Side-chain substitutions in a minibinder designed against inosine 5'-monophosphate dehydrogenase

The target is inosine 5'-monophosphate dehydrogenase from Planctomycetaceae, possibly a single domain of it: MDKPILAKDIMVTKLITLTPEMDVLDAIGMLLNHRISGAPVLDADYRILGVFSEKCCMDVLIKASYEQLPSSQIFPFMDTQARCISEDTDMLTIAQIFLSTPTRRLPVVSEDRTLLGQISRRDLLQAGNKSLQFRTNIPQEKNLLYLSGIMNREESPIS

The starting design is a 64-residue minibinder: NERIKRKLLFYKKYESLTEEQRREFFKLVREAYSKYDSDDSDSGGPLSEEFVEKLLEDFLKKIQ

The predicted pose of the binder on its target:
């Protein structure tokens, strides 16, 4: 009866995105200026290749300690292990992914891997909170019927 | 330390590519990313660092 809450219902669609050819210093500036920990990296068709994050920036610093930091693109530093989910992934599955992995964000993609949005743990919590508030404020008729059955049973002196 | 050596070699190989070769390599990475998801194991991310590094190594051999 209740409609499932899906990734497309939770996701944030106004995203800072990057390209693989973007200069690494410009990308770092983007993360710092927008106060975000990472951003999806997209090809020319808006399809996801990976995520460039603060963790990826540590590899940039490491390379810089061994070599001059020439004009470098972000592609070789990006994280290609980021898990993506479909827009039809339900909220319970999303929660299980966040519980079982250290991932901070989940890109949401279409069947052709076009980026549709992104879900953070905070986004999931906000959606879950709304769902919990709705259920606690509107009792279901079957719960009322069940409570009536319990009341009748308690009047019987049976253990 | 061993990861650092591996990554430094990877950066050098990537930097040796022309812009056109890089665009072709991006297509290969995207295709691998898509195939991993469709044949999915229950493991976490779709492409390991070592997988992408091997893919670039194979690509370089192909264009020689």
């Amino acid at each position: 009866m209740d409609k499932p809450i899906l990734a497309k219902d939770i996701m944030v669609t106004k995203l800072i995105t990057l390209t693989p050819e973007m200069d690494v210093l410009d990308a770092i500036g983007m993360l710092l200026n927008h106060r975000i920990s990472g951003a999806p990296v997209l090809d020319a068709d808006y399809r996801i290749l990976g995520v460039f994050s603060e963790k990826c920036c540590m590899d940039v610093l490491i390379k810089a300690s061994y070599e001059q930091l020439p004009s470098s693109q972000i592609f070789p530093f990006m994280d290609t292990q980021a898990r993506c989910i479909s827009e039809d992934t339900d909220m319970l599955t999303i929660a299980q992914i966040f519980l079982s992995t250290p991932t901070r964000r989940l890109p949401v993609v279409s069947e052709d891997r076009t980026l549709l949005g992104q879900i953070s743990r905070r986004d999931l919590l906000q959606a879950g909170n709304k769902s919990l508030q709705f259920r606690t404020n509107i009792p279901q008729e079957k719960n009322l019927l069940y409570l009536s059955g319990i009341m009748n049973r308690e009047e019987s002196p049976i253990s | 330390n061993e990861r650092i050596k591996r990554k430094l070699l990877f950066y050098k190989k990537y930097e040796s590519l022309t812009e056109e070769q890089r665009r072709e390599f991006f297509k290969l990475v995207r295709e691998a990313y898509s195939k991993y998801d469709s044949d999915d194991s229950d493991s976490g991310g779709p492409l390991s660092e070592e997988f992408v590094e091997k893919l670039l190594e194979d690509f370089l051999k192909k264009i020689q």

The binder meets the target with three helices and a loop. Its first helix lies along target Asp59, Ile62, Lys63 and Tyr66 and continues to Gln73, Phe75, Pro76 and Phe77. The second runs from target Phe75, Pro20 and Glu21 past Leu49 toward Arg113, with Asp43 and Arg47 alongside. The loop and third helix meet target Thr80 and Gln81. All structures and binding effects described here are computed, and none is measured. Each mutant is compared with the parent, the best design up to that point, and substitutions are always in the binder.

Leu28Val is predicted to strengthen binding. Neither side chain at this second-helix position makes a lasting contact with the target. Nearby, binder Phe26 gains contact with target Leu49, while binder Tyr33 loses contact with target Ile48. The smaller, branched valine may alter how the helix settles, although the contacts offer no direct explanation. The mutant becomes the parent.

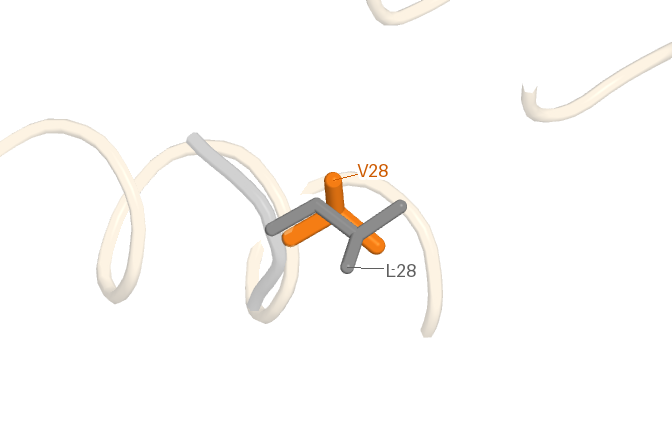
Leu28Val, with the old side chain in gray and the new in orange; target residues, blue in the close-ups, are too distant to appear here. Each close-up shows one of several predicted models, with close polar atoms joined by dashes; the discussion ignores those that don't recur across predictions.

With Tyr11Val, predicted affinity is essentially unchanged. Valine reaches the same target residues from the first helix as tyrosine does: Lys63, Pro76 and Phe77. Elsewhere, binder Lys7 gains a hydrogen bond to the backbone of target Pro76, Glu15 gains one to target Ser72, and Tyr33 moves its backbone hydrogen bond from target Ala82 to Leu49. A small aliphatic group appears able to replace the ring, perhaps helped by these adjustments. The parent is retained.

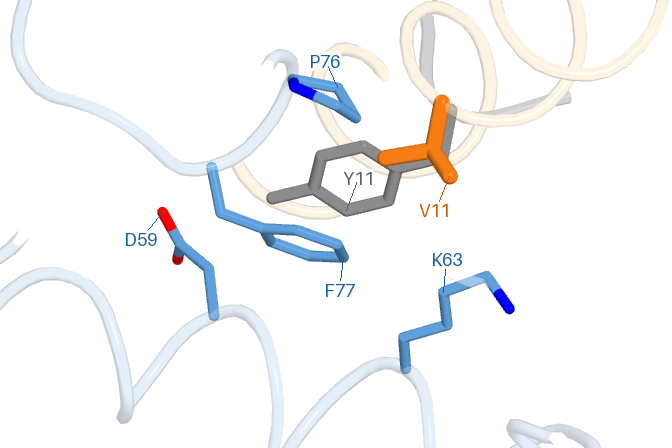
Tyr11Val beside target Asp59, Lys63, Pro76 and Phe77.

Phe10Leu/Ser34Asn is predicted to bind much more weakly. In the parent, Phe10 of the first helix rests against target Pro76, and Ser34 of the second only grazes target Arg113. The mutant cannot be placed reliably on the target, so its contacts are unknown. Aromatic rings sit well against proline, and leucine may be a poor replacement, but the asparagine could also be responsible.

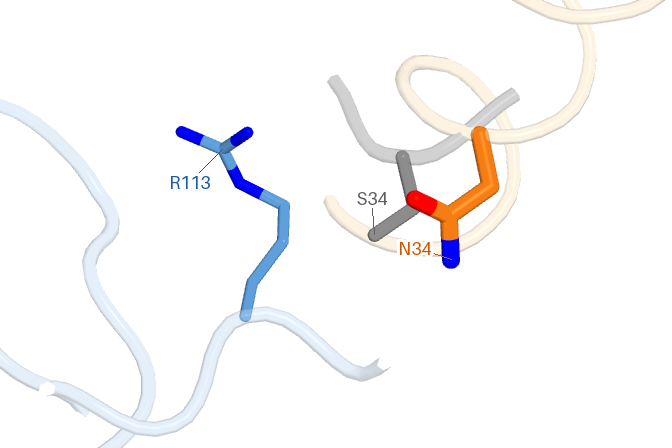
Ser34Asn near target Arg113.

For Ile4Leu/Tyr14Gly, predicted affinity falls sharply, and no dependable binding mode emerges. Both positions are in the first helix, where Ile4 contacts target Ile62 and Tyr66, and Tyr14 covers target Gln73, Phe75 and Pro76 while hydrogen bonding to Gln73. Glycine removes that whole side chain and tends to destabilize helices. It is the likelier cause, though the two substitutions are not separated.

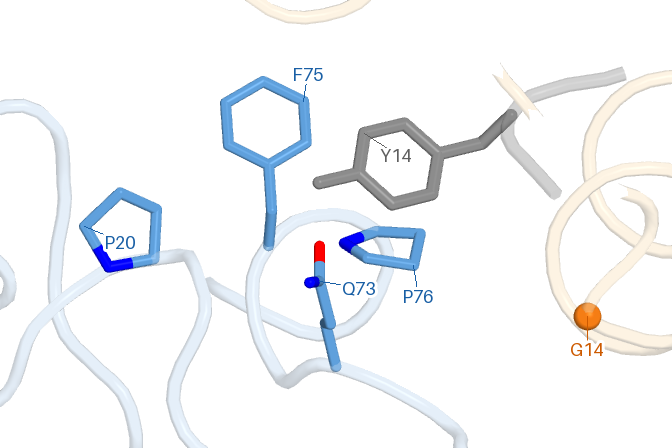
Tyr14Gly laid onto the parent's pose, with target Pro20, Gln73, Phe75 and Pro76.

Tyr11Phe is predicted to weaken binding greatly. The parent's tyrosine lies against target Lys63, Pro76 and Phe77, whereas the mutant's position on the target is uncertain. Only a hydroxyl is removed, yet valine also lacks it and is tolerated, so a requirement for that group cannot be the reason. The contacts leave this result unexplained.

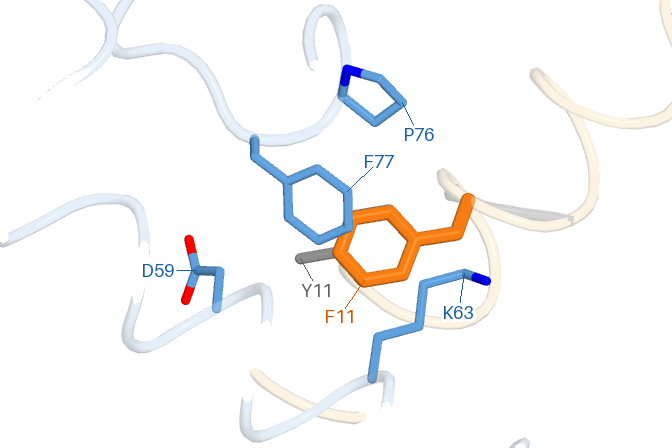
Tyr11Phe with target Asp59, Lys63, Pro76 and Phe77.

Arg3Lys/Ser34Tyr brings a large fall in predicted affinity, with no trustworthy model of the complex. Arg3, early in the first helix, forms a salt bridge with target Asp59. Lysine keeps the charge but has a shorter reach and fewer hydrogen-bond donors, while tyrosine adds bulk beside target Arg113. Both mutants that alter Ser34 fare badly, but each has a second substitution, so a need for serine is not established.

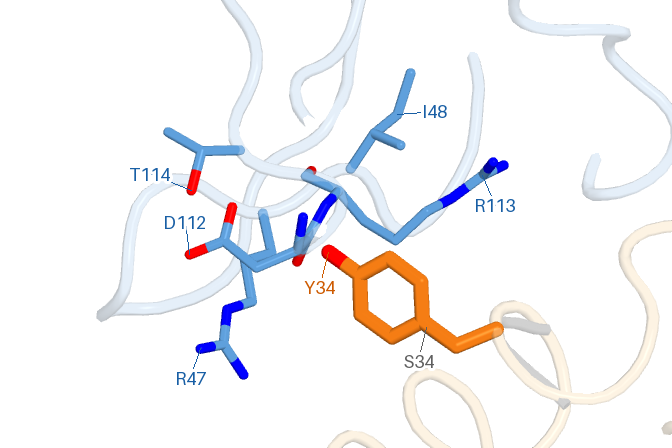
Ser34Tyr laid onto the parent's pose, near target Arg47, Ile48, Asp112, Arg113 and Thr114.

The Ser43Asp mutant is predicted to bind more weakly. Ser43, in the binder's loop, has no persistent partner on the target, while the aspartate comes against target Ile85. A carboxylate beside a hydrophobic side chain gives up some hydration without gaining a complementary charge, which may be why the added contact does not help.

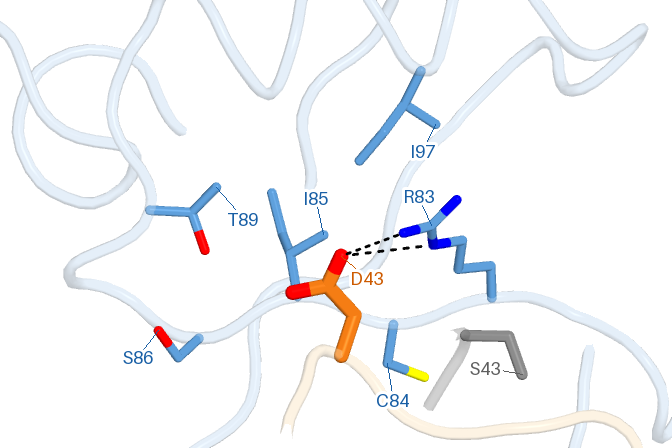
Ser43Asp with the parent laid onto the mutant's pose, near target Arg83, Cys84, Ile85 and Ser86.

Phe10Tyr/Arg30Met is predicted to weaken binding severely, and the mutant finds no convincing placement. The first substitution adds a hydroxyl to the ring that meets target Pro76. The second removes a second-helix arginine that forms a salt bridge with target Asp43 and lies along target Arg47 and Leu49. Methionine would relieve the repulsion from Arg47 but cannot pair with the aspartate. That loss is a plausible cause, although the tyrosine may contribute.

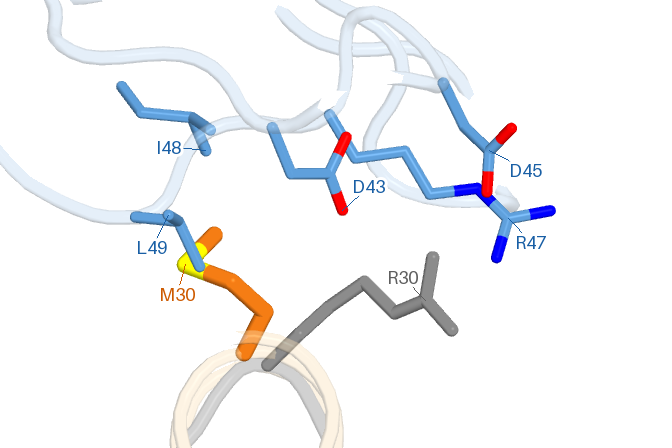
Arg30Met laid onto the parent's pose, with target Asp43, Asp45, Arg47, Ile48 and Leu49.

With Glu15Tyr/Phe25Ala, predicted affinity drops steeply and the bound arrangement is unresolved. Glu15 of the first helix pairs with target Lys63, despite the like charge of target Glu67 nearby, and Phe25 of the second helix meets target Phe75. The mutant gives up both a charge pair and an aromatic contact, and either loss could account for the outcome.

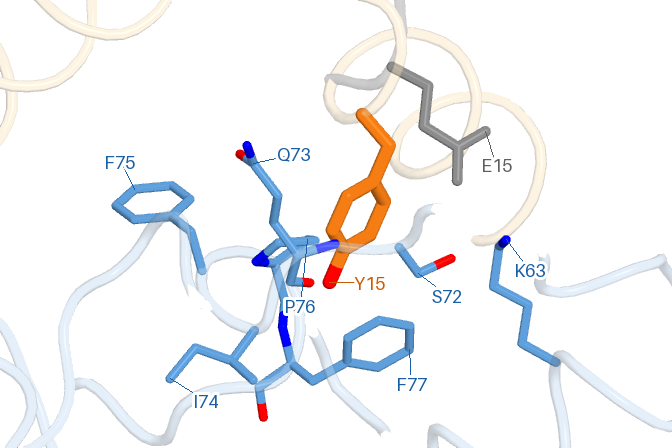
Glu15Tyr laid onto the parent's pose, with target Lys63, Ser72, Gln73, Phe75 and Phe77.

Leu47Ala is predicted to bind far more weakly. This loop residue holds target Thr80 through its main chain. Alanine still hydrogen bonds to Thr80, but the backbone-to-backbone bond is lost. In the second helix, Phe26 loses target Leu49, Val29 loses target Phe75 and Tyr33 loses its bond to the backbone of target Ala82, while Val52 of the third helix gains contact with Phe75. Such scattered changes suggest that the leucine side chain helps hold the loop and helices in position.

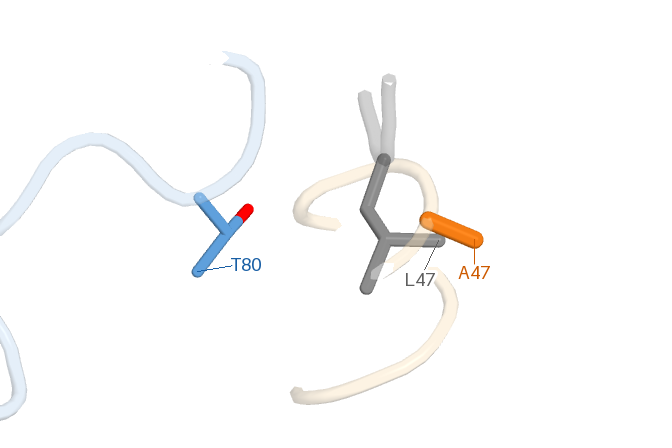
Leu47Ala beside target Thr80.

For Arg30Lys, predicted affinity falls markedly, and the mutant has no well-defined position on the target. The positive charge is preserved, so charge alone seems insufficient here. Arginine's longer reach and flat guanidinium group may be needed to engage target Asp43 while lying along target Arg47 and Leu49. This reading also fits the methionine-containing mutant.

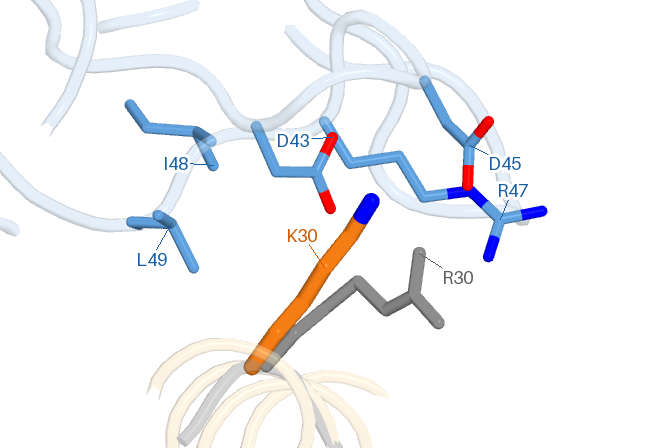
Arg30Lys laid onto the parent's pose, with target Asp43, Asp45, Arg47, Ile48 and Leu49.

Leu8Trp/Val29Met is predicted to weaken binding substantially, leaving no reliable bound structure. In the parent, Leu8 of the first helix fits against target Lys63 and Tyr66, and Val29 of the second against target Phe75. Both replacements are hydrophobic but larger, so crowding at either site is a reasonable guess.

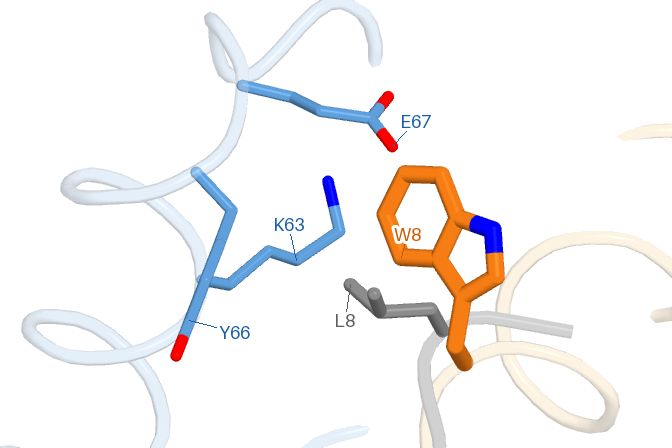
Leu8Trp with target Lys63, Tyr66 and Glu67.

With Phe26Tyr/Tyr36Ala, both in the second helix, predicted affinity rises. Tyr26 keeps the phenylalanine's contacts with target Pro20, Glu21, Leu49 and Phe75, and neither residue at position 36 engages the target consistently. Binder Tyr33 trades its hydrogen bond to the backbone of target Ala82 for one to Leu49 and gains contact with target Thr80. A hydroxyl may suit the partly polar surroundings of position 26, or removing the ring at 36 may let the helix settle, but neither substitution is tested alone. Both pass into the new parent.

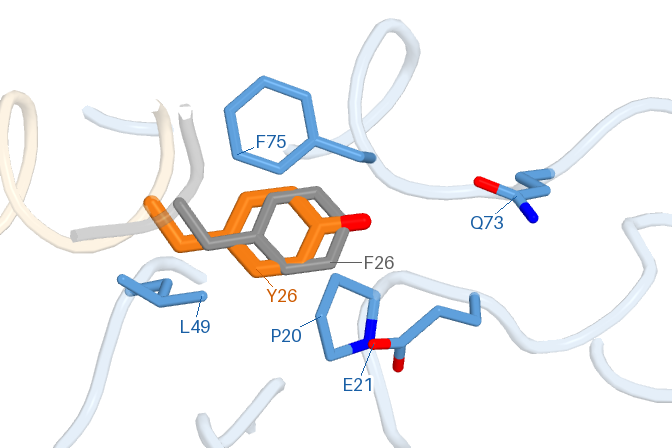
Phe26Tyr among target Pro20, Glu21, Leu49, Gln73 and Phe75.

Glu19Lys is predicted to bind much more weakly. Glu19, near the start of the second helix, hydrogen bonds to target Gln73, whereas lysine finds no stable partner. Binder Tyr14 also loses its close packing with Gln73, and Tyr33 exchanges its hydrogen bonds to the backbone of target Leu49 and Thr80 for one to Ala82. Lysine cannot accept a hydrogen bond as a carboxylate does, which may loosen this edge of the interface.

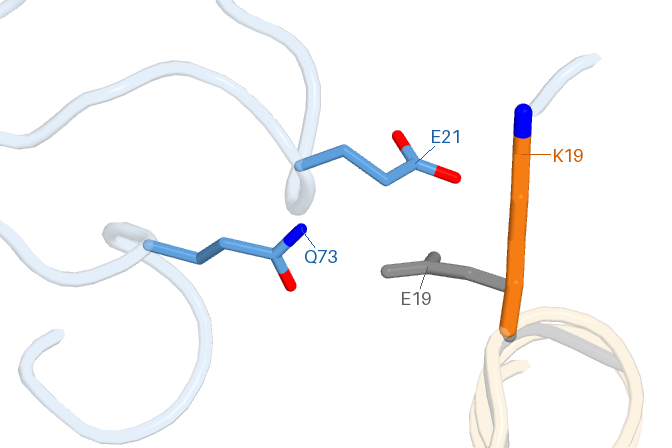
Glu19Lys near target Glu21 and Gln73.

Glu19Arg is predicted to weaken binding, though less than lysine does. The hydrogen bond to target Gln73 again disappears, this time without changes elsewhere. Neither basic residue pairs with the nearby target Glu21. Together, the two mutants suggest that an acceptor for Gln73 is worth more here than a positive charge.

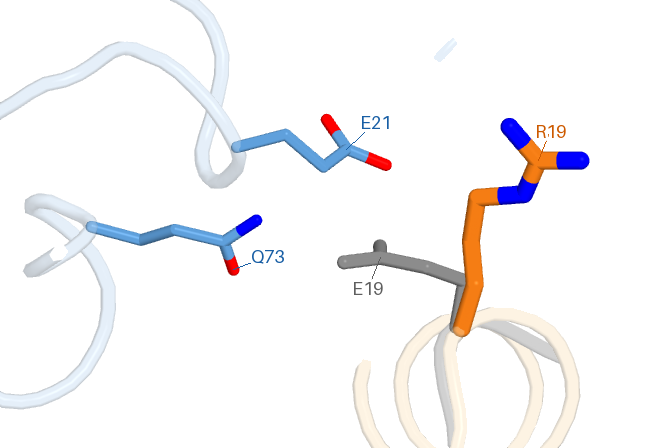
Glu19Arg near target Glu21 and Gln73.

Tyr33Phe leaves predicted affinity about where it was. The second-helix tyrosine hydrogen bonds to the backbone of target Leu49 and Thr80, and its ring lies against those residues and target Arg113. Phenylalanine keeps the ring contacts without the hydrogen bonds, implying that the hydroxyl adds little overall, perhaps because it bonds equally well to water. The parent keeps its tyrosine.

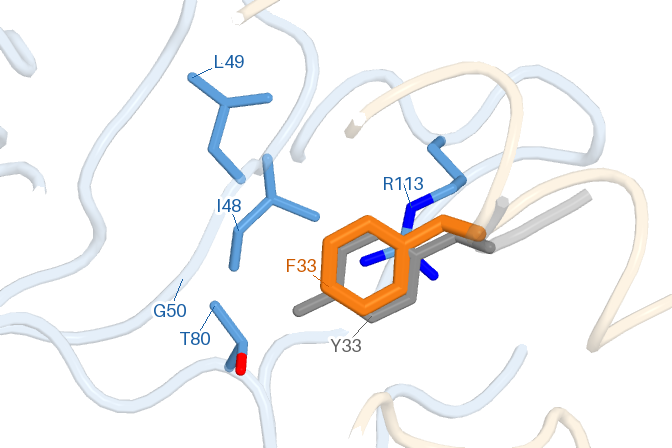
Tyr33Phe with target Ile48, Leu49, Gly50, Thr80 and Arg113.

For Tyr33Asp, the fall in predicted affinity is large. Aspartate forms a salt bridge with target Arg113 but no longer reaches target Leu49 or Thr80, and binder Leu47 loses its backbone-to-backbone bond with Thr80. Given the tolerance of phenylalanine, the ring appears to be what matters, and a charge pair does not replace it.

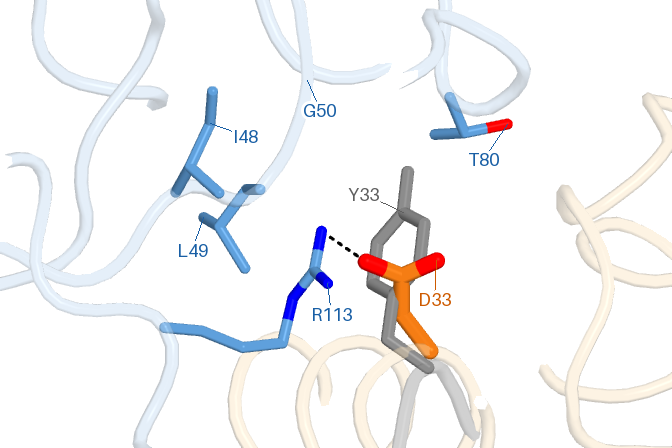
Tyr33Asp with target Ile48, Leu49, Gly50, Thr80 and Arg113.

The Pro46Thr mutant is predicted to bind more tightly. Threonine touches target Gln81 from the loop, just as proline does. Elsewhere, binder Glu19 comes near the like charge of target Glu21 and Tyr33 loses its packing with target Thr80, neither of which explains a gain. Releasing proline's backbone constraint may help the loop fit beside the Leu47 hydrogen bonds. The substitution is carried forward.

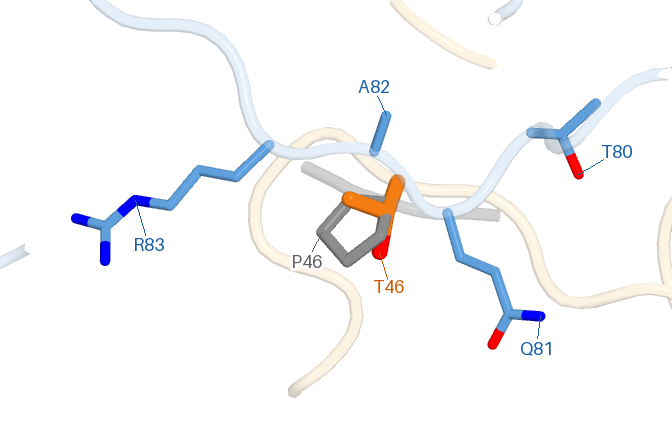
Pro46Thr beside target Thr80, Gln81, Ala82 and Arg83.

The best design overall carries Phe26Tyr/Leu28Val/Tyr36Ala/Pro46Thr: NERIKRKLLFYKKYESLTEEQRREFYKVVREAYSKADSDDSDSGGTLSEEFVEKLLEDFLKKIQ

It is predicted to bind far more tightly than the starting design, with a confidently modelled interface. In that model, binder Arg22 also hydrogen bonds to target Gln73, the backbone of Gly45 bonds to target Arg113, and Arg30 pairs with target Asp45 in place of Asp43.

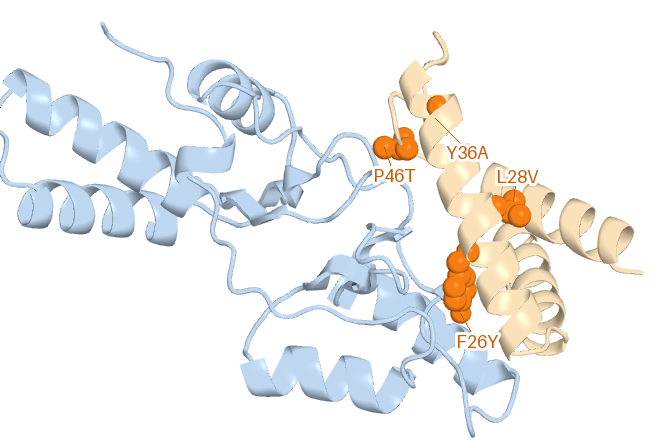
The final complex, with the target in pale blue, the binder in pale orange and the side chains that differ from the start as orange spheres.

Against this target, the predictions favor an aromatic ring at binder position 33, over target Leu49 and Arg113, and arginine at 30, facing the target's aspartates. They favor glutamate at 19 for target Gln73, and leucine at 47, where the backbone holds target Thr80. Position 11 accepts tyrosine or valine but, for unclear reasons, not phenylalanine. The aromatic residues at 10, 14, 25 and 26 surround target Phe75 and Pro76 and appear worth keeping, as do Ile4, Leu8 and the salt bridges from Arg3 and Glu15, although this evidence comes only from paired substitutions. Valine at 28, threonine at 46, and tyrosine at 26 together with alanine at 36 are favored even though none acquires a new target partner. The predictions argue against a positive charge at 19, aspartate at 33 or 43, alanine at 47, and the seemingly conservative lysine at 30.